# Fitting an antibody to a SpoIIAA family protein

A surface that mixes exposed hydrocarbon with charged and polar groups poses a chemical problem. A binder must cover the nonpolar patches closely, yet repay the polar groups for the water it strips from them. The target here, a SpoIIAA family protein from Saccharospirillaceae, presents such a surface across several helices and their neighboring loops. The binder is an antibody Fv, made of the variable domains of a heavy chain (HC) and a light chain (LC).

Target sequence: MAKGDIALKLPERFDFNHYQTFTDDYQKALGNGSVTRLVLDFSTVVYLDSSAIGMINMMYKKAKDANKTVCIRGAKGVAYDLLKLANIQKLIPME

Starting design: VH: EVQLVESGGGVVQPGGSLRLSCAASGFTSSISGIHWVRQAPGKGLEWVSVIIIGYSLTYYADSVKGRFSISRDDSKNSLYLQMNSLRTEDTALYYCAKLTYFYLEDQYDLGTVMDVWGQGTTVTVSS VL: QSVLTQPPSASGTPGQRVTISCSGSSSNIGFVAVNWYQQLPGTAPKLLIYSNNKRSSGVPDRFSGSKSGTSASLAISGLQSEDEADYYCAADVFSGDWVFGGGTKLTVL

All structures and outcomes below are computed predictions, plausible but untested by experiment. Numbering runs sequentially along each chain and follows no antibody convention. Binder residues carry the label HC or LC, and unlabeled residues belong to the target.

In the starting design, CDR-H2 lies against R13, V46, Y47 and V78. CDR-H3 covers the helical residues I53, L82, L85 and A86, while the LC loops meet the region around D15, F16 and S51. Each trial is compared with the current lead, which is initially the starting design.

## Trial 1: HC Y108N

Replacing HC Y108 with asparagine is predicted to diminish binding. In the current lead, this CDR-H3 tyrosine rests against N87, K90 and L91, and its backbone hydrogen-bonds to N57. The variant cannot be placed reliably on the target. Asparagine has much less nonpolar surface, and this design may depend on the ring's coverage, although that need not hold in every context.

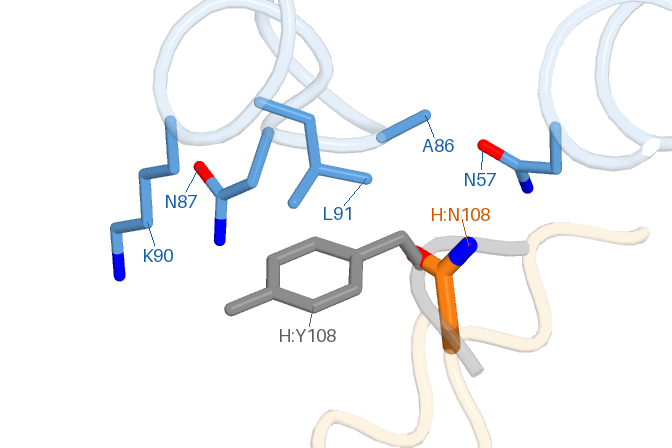
HC Y108N overlaid on the earlier pose near N57, N87, K90 and L91, with the old side chain gray, the new one orange and target residues blue. Each close-up shows one of several predicted models, with close polar atoms joined by dashes; the text follows the consensus of the predictions, so the two can differ.

## Trial 2: HC I52S, HC Y59H and HC Y103E

The predicted effect of combining HC I52S, HC Y59H and HC Y103E is negative. Beforehand, HC I52 touches Y47, HC Y59 lies against R13 and Y47, and HC Y103 contacts A86 and hydrogen-bonds to N87. Afterward, no dependable pose emerges. Each substitution trades nonpolar surface for a smaller, more polar group, so any of them could contribute.

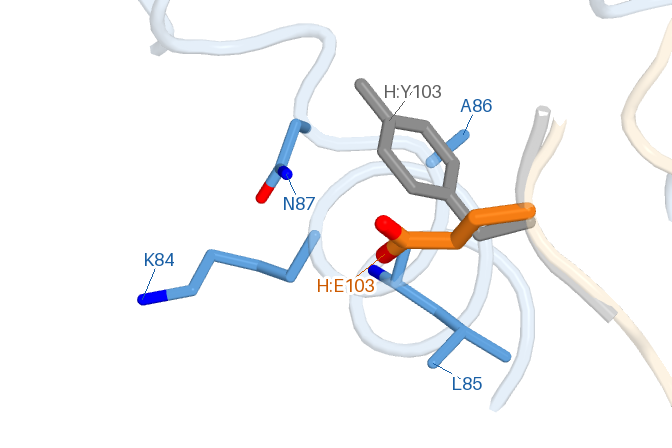
HC Y103E overlaid on the earlier pose, beside K84, L85, A86 and N87.

## Trial 3: HC Y59H

On its own, HC Y59H is predicted to be harmful. The CDR-H2 tyrosine offers a broad face to R13 and Y47, and with histidine the binding arrangement becomes uncertain. A smaller, more polar ring probably covers this pair less well. This substitution could account for the loss in trial 2, though that does not clear its companions.

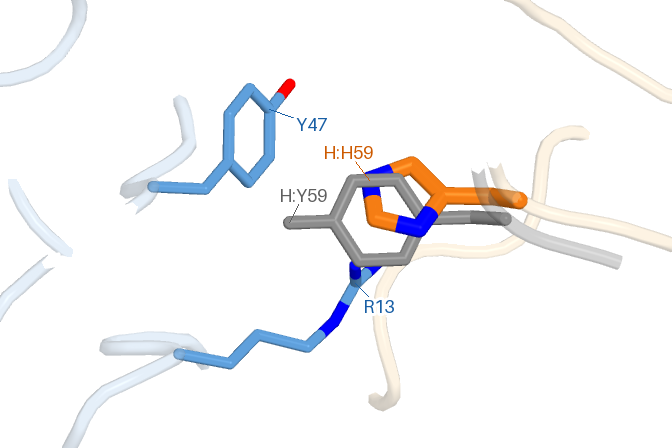
HC Y59H with target residues R13 and Y47.

## Trial 4: HC unchanged, LC G96I

With LC G96I, predicted affinity falls. The CDR-L3 glycine hydrogen-bonds through its backbone to R13 and D15, whereas the isoleucine variant has no well-defined position on the target. A branched side chain takes up room and restricts backbone angles, and either effect could prevent the loop's close approach.

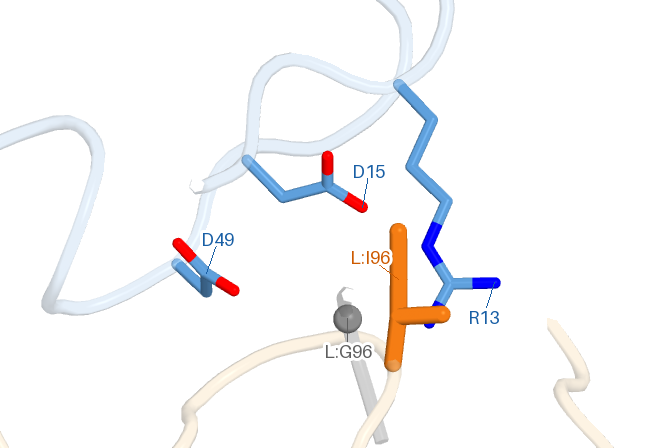
LC G96I overlaid on the earlier pose, near R13, D15 and D49.

## Trial 5: HC Y103M

Methionine in place of HC Y103 is predicted to be harmless, with no clear gain. The tyrosine's contact and hydrogen bond with N87 give way to nonpolar contact with L85, while A86 stays covered. The backbone of HC Q107 also loses its hydrogen bond to N57. The tyrosine hydroxyl thus appears dispensable, and the current lead stays unchanged.

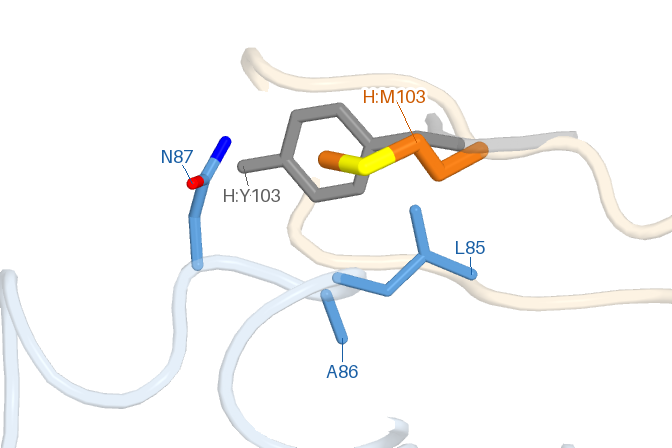
HC Y103M beside L85, A86 and N87.

## Trial 6: HC Y55F

The substitution HC Y55F is predicted to destabilize the complex. This CDR-H2 tyrosine sits against G77 and V78 and hydrogen-bonds to D81. Phenylalanine keeps the ring and removes only the hydroxyl, yet the pose becomes unreliable. The likely inference is that the bond to the D81 carboxylate helps hold the loop in place.

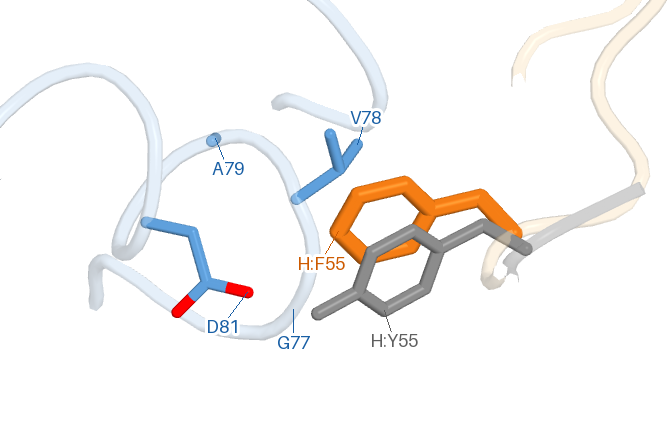
HC Y55F overlaid on the earlier pose, near G77, V78 and D81.

## Trial 7: HC Y103L

Leucine at HC 103, the substitution Y103L, is predicted to boost binding. It retains the tyrosine's contact with A86 but gives up N87. Meanwhile, the backbone of HC Q107 switches its hydrogen bond from N57 to N87, and LC V93 loses contact with D49. A compact nonpolar group may let CDR-H3 settle differently, but the contacts do not clearly explain the gain. This variant becomes the current lead.

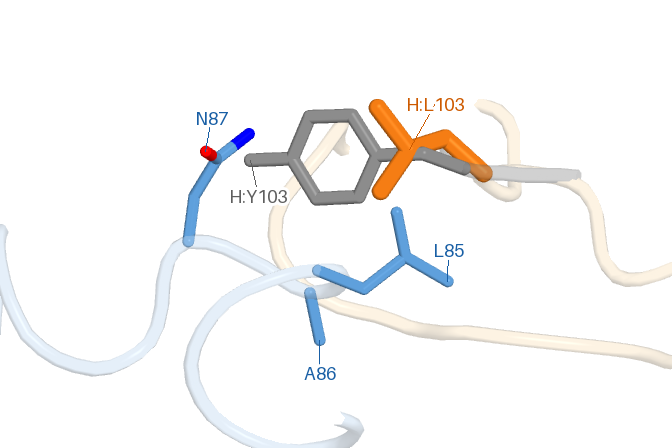
HC Y103L next to L85, A86 and N87.

## Trial 8: HC Y59R

Predicted affinity falls sharply with HC Y59R. The tyrosine's contacts with R13 and Y47 give way to an unresolved binding arrangement. As with histidine, the broad six-membered ring is lost. Arginine would also bring positive charge toward R13, which may add to the penalty.

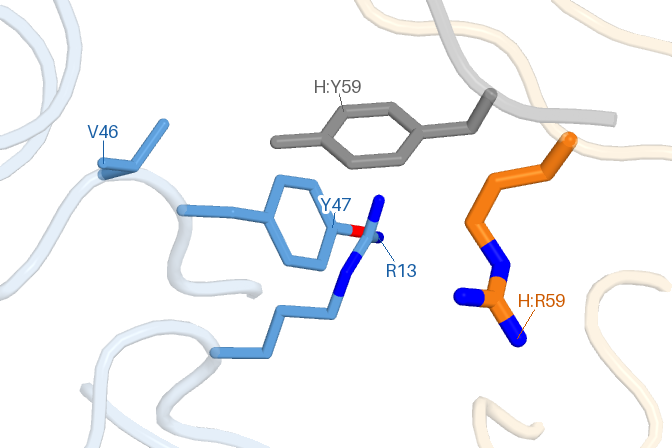
HC Y59R with R13, V46 and Y47.

## Trial 9: HC L103F, LC G30E and LC D92E

Together, HC L103F, LC G30E and LC D92E are predicted to stabilize the complex greatly. HC F103 reaches N87 as well as A86. LC 30 makes no lasting target contact before or after. LC D92 only grazes D49 and S50, and the longer glutamate puts its charge near D49, which would ordinarily be unfavorable.

Elsewhere, HC I31 gains contact with L82, and LC S95 now touches and hydrogen-bonds to D15. The bond from HC Q107 to N87 disappears, as does the contact of LC F31 with Y19. These scattered changes suggest a shift across the interface, and no single substitution can take the credit. All three enter the current lead.

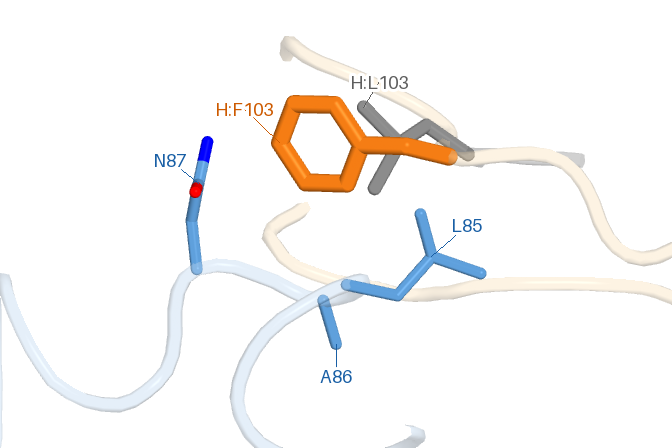
HC L103F beside L85, A86 and N87.

## Trial 10: HC Y101F, LC F94L and LC S95E

The combination of HC Y101F, LC F94L and LC S95E is predicted to be very harmful. In the current lead, HC Y101 hydrogen-bonds to Y47 and covers L82 and L85, while LC F94 touches D15 and N17. LC S95 nestles among D15, Y47, L48 and D49, with backbone hydrogen bonds to R13, D15 and D49.

The variant yields no trustworthy pose. A glutamate between two aspartates is an obvious suspect, but the lost HC hydroxyl and LC ring may also matter.

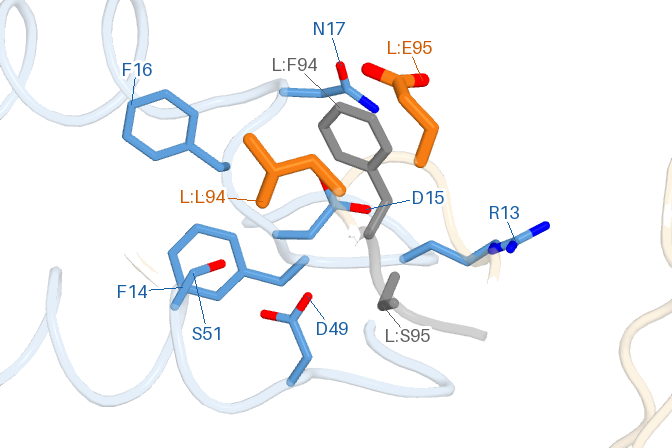
LC S95E and LC F94L overlaid on the earlier pose, near R13, D15, N17 and D49.

## Trial 11: HC Y59T, LC F94W and LC S95N

For HC Y59T with LC F94W and LC S95N, the predicted effect is strongly negative. HC T59 hydrogen-bonds to R13 but loses the tyrosine's packing against R13 and Y47. LC W94 keeps N17 and exchanges D15 for F16. LC N95 retains only the backbone bond to D15 from the serine's network.

Asparagine may be too large for this recess, and threonine too small to replace a ring. Their shares of the loss cannot be separated from each other or from that of the tryptophan.

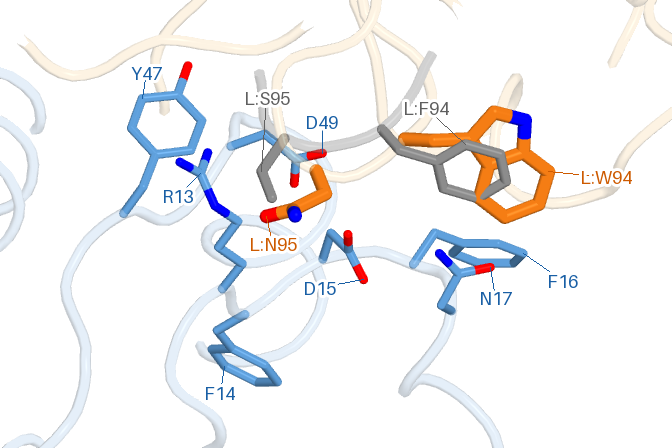
LC S95N and LC F94W near R13, D15, F16, N17, Y47 and D49.

## Trial 12: HC Y55G, HC Y59R and HC D109I

Introducing HC Y55G, HC Y59R and HC D109I is predicted to diminish binding severely. The first two remove the rings that meet V78 and D81 at one site and R13 and Y47 at the other. HC D109 only brushes S50, I53 and A86. The variant's placement is uncertain, and since HC Y59R alone gave a large predicted loss, little can be learned about the isoleucine.

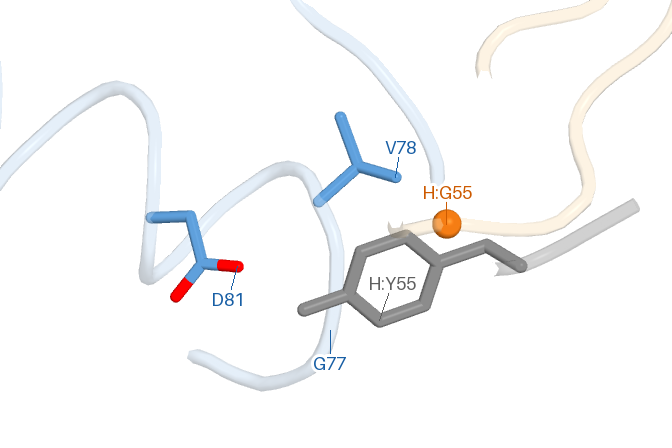
HC Y55G overlaid on the earlier pose, beside G77, V78 and D81.

## Trial 13: HC Y55F, HC D109S and LC F94L

When HC Y55F accompanies HC D109S and LC F94L, predicted affinity falls steeply. The substitutions remove the hydroxyl that bonds to D81, a carboxylate with only marginal contacts, and the ring beside D15 and N17. No convincing pose results. The outcome agrees with trial 6, although the other substitutions may deepen the loss.

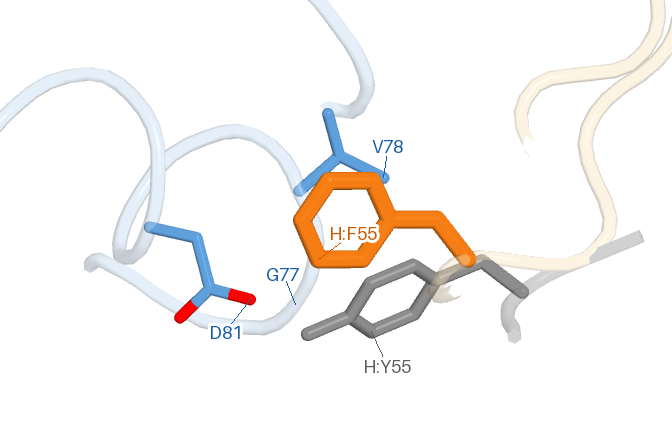
HC Y55F overlaid on the earlier pose, with G77, V78 and D81.

## Trial 14: LC S95A

LC S95A is predicted to be helpful. Alanine gives up the serine's side-chain hydrogen bond to D15 but keeps the backbone bonds to R13, D15 and D49, along with the fit against D15, Y47, L48 and D49. HC Y108 gains a hydrogen bond to the N87 backbone, and HC L110 trades contact with A86 for S50.

The position seems to need backbone access and a small side chain, consistent with the glutamate and asparagine variants. Serine's hydrogen bond may not repay the cost of burying its hydroxyl. The current lead now carries the alanine.

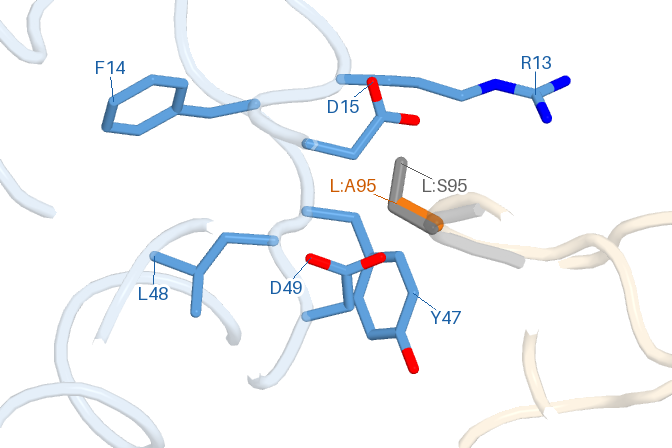
LC S95A among R13, D15, Y47, L48 and D49.

## Trial 15: HC L57I, HC Y108N and LC F94G

The set HC L57I, HC Y108N and LC F94G is predicted to leave binding about the same. HC I57 keeps V46 and V78 but loses Y47. HC N108 preserves the backbone bond to N57 while surrendering N87 and L91, and LC G94 merely skims D15 and D49. HC I31 and LC E92 gain contacts with D81 and D49, respectively, while HC I52 leaves V78 and LC E92 loses a hydrogen bond to Y47.

Unlike in trial 1, asparagine at HC 108 is tolerated. The remodeled interface may depend less on that ring, or the accompanying substitutions may compensate. The current lead is retained.

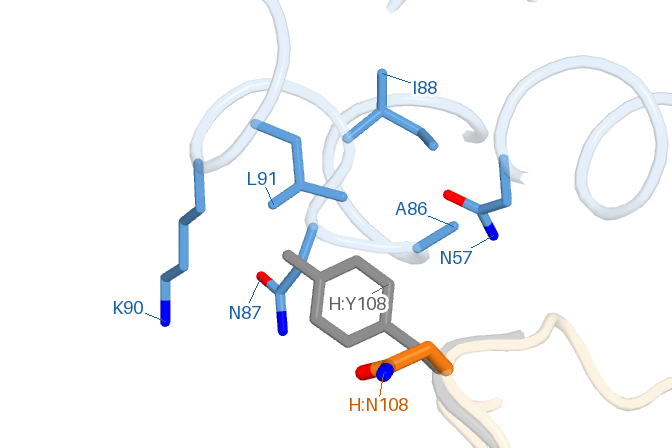
HC Y108N near N57, N87, K90 and L91.

## Trial 16: HC L57I, HC Y108N and LC F94Y

Pairing HC L57I and HC Y108N with LC F94Y has a neutral predicted effect. LC Y94 preserves the phenylalanine's contacts with D15 and N17. HC I57 again loses Y47, and HC N108 now only grazes N57. HC F103 picks up L85 as HC I52 loses V78. Since glycine and tyrosine fare alike here, the ring at LC 94 appears nonessential. The current lead stands.

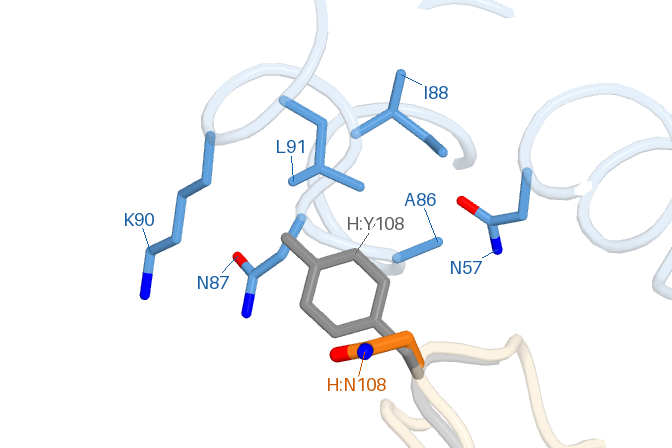
HC Y108N with N57, N87, K90 and L91.

## Trial 17: HC D109G

HC D109G is predicted to be harmless but no improvement. The aspartate lies against I53, whereas glycine scarcely reaches I53 or A86. A carboxylate probably gains little from a hydrocarbon neighbor, so its removal costs little. The current lead keeps the aspartate.

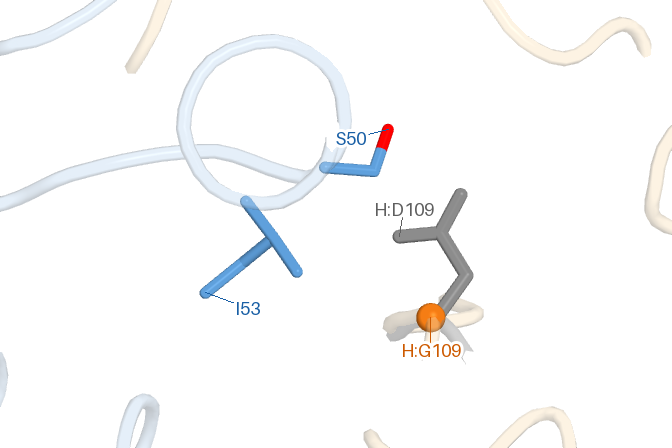
HC D109G near S50 and I53.

## Trial 18: HC Q107D

Predicted affinity holds steady with HC Q107D. Neither the glutamine nor the aspartate maintains contact with the target, so the added charge is probably accommodated by water. The substitution is not carried forward.

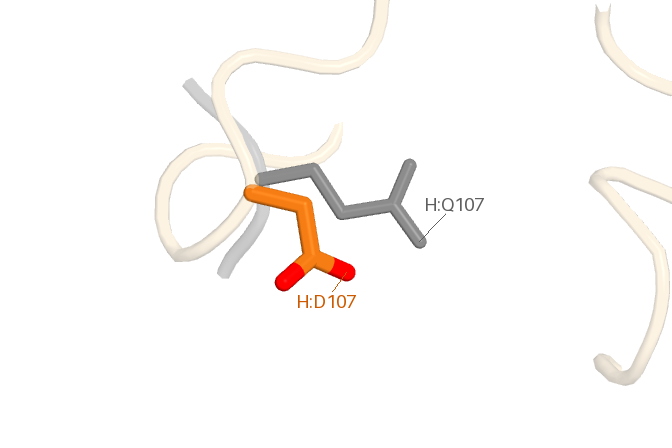
HC Q107D, with no target residue close enough to be drawn.

## The resulting design

The best design is the one from trial 14. Relative to the start it carries HC Y103F, LC G30E, LC D92E and LC S95A. Its interface is modeled with confidence, and its predicted binding is much stronger.

Final sequence: VH: EVQLVESGGGVVQPGGSLRLSCAASGFTSSISGIHWVRQAPGKGLEWVSVIIIGYSLTYYADSVKGRFSISRDDSKNSLYLQMNSLRTEDTALYYCAKLTYFFLEDQYDLGTVMDVWGQGTTVTVSS VL: QSVLTQPPSASGTPGQRVTISCSGSSSNIEFVAVNWYQQLPGTAPKLLIYSNNKRSSGVPDRFSGSKSGTSASLAISGLQSEDEADYYCAAEVFAGDWVFGGGTKLTVL

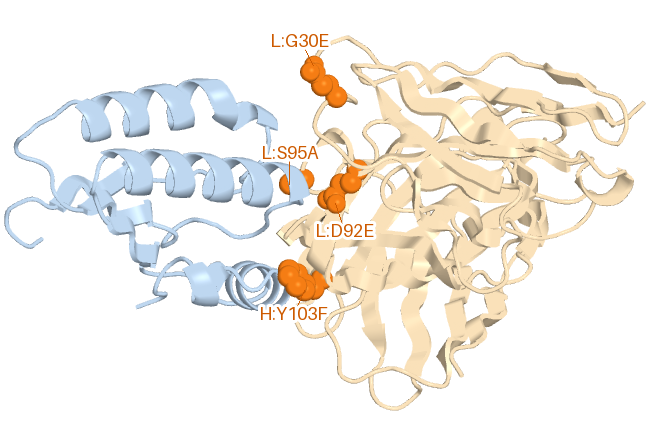
The whole final complex, with the target pale blue, the binder pale orange and side chains that differ from the start as orange spheres.

## What this target wants from a binder

In CDR-H2, the predictions favor tyrosine at HC 55, whose hydroxyl reaches D81, and at HC 59, whose ring covers R13 and Y47. In CDR-H3, they favor a nonpolar side chain at HC 103 beside A86, with leucine supported alone and phenylalanine in combination. HC I31, HC Y101 and HC L110 cover the patch around L82 and L85, though their individual contributions remain untested.

In CDR-L3, the predictions favor small residues, alanine at LC 95 and glycine at LC 96, that let the backbone approach R13, D15 and D49. HC 107 and HC 109 tolerate the changes tried singly, LC 94 accepts very different sizes in some combinations, and the value of the HC 108 ring depends on context.

The predictions argue against removing the HC 55 hydroxyl, replacing the HC 59 tyrosine, especially with a positive charge, and putting bulk at LC 96. Larger or acidic groups at LC 95 also look risky, although they appear only alongside other substitutions.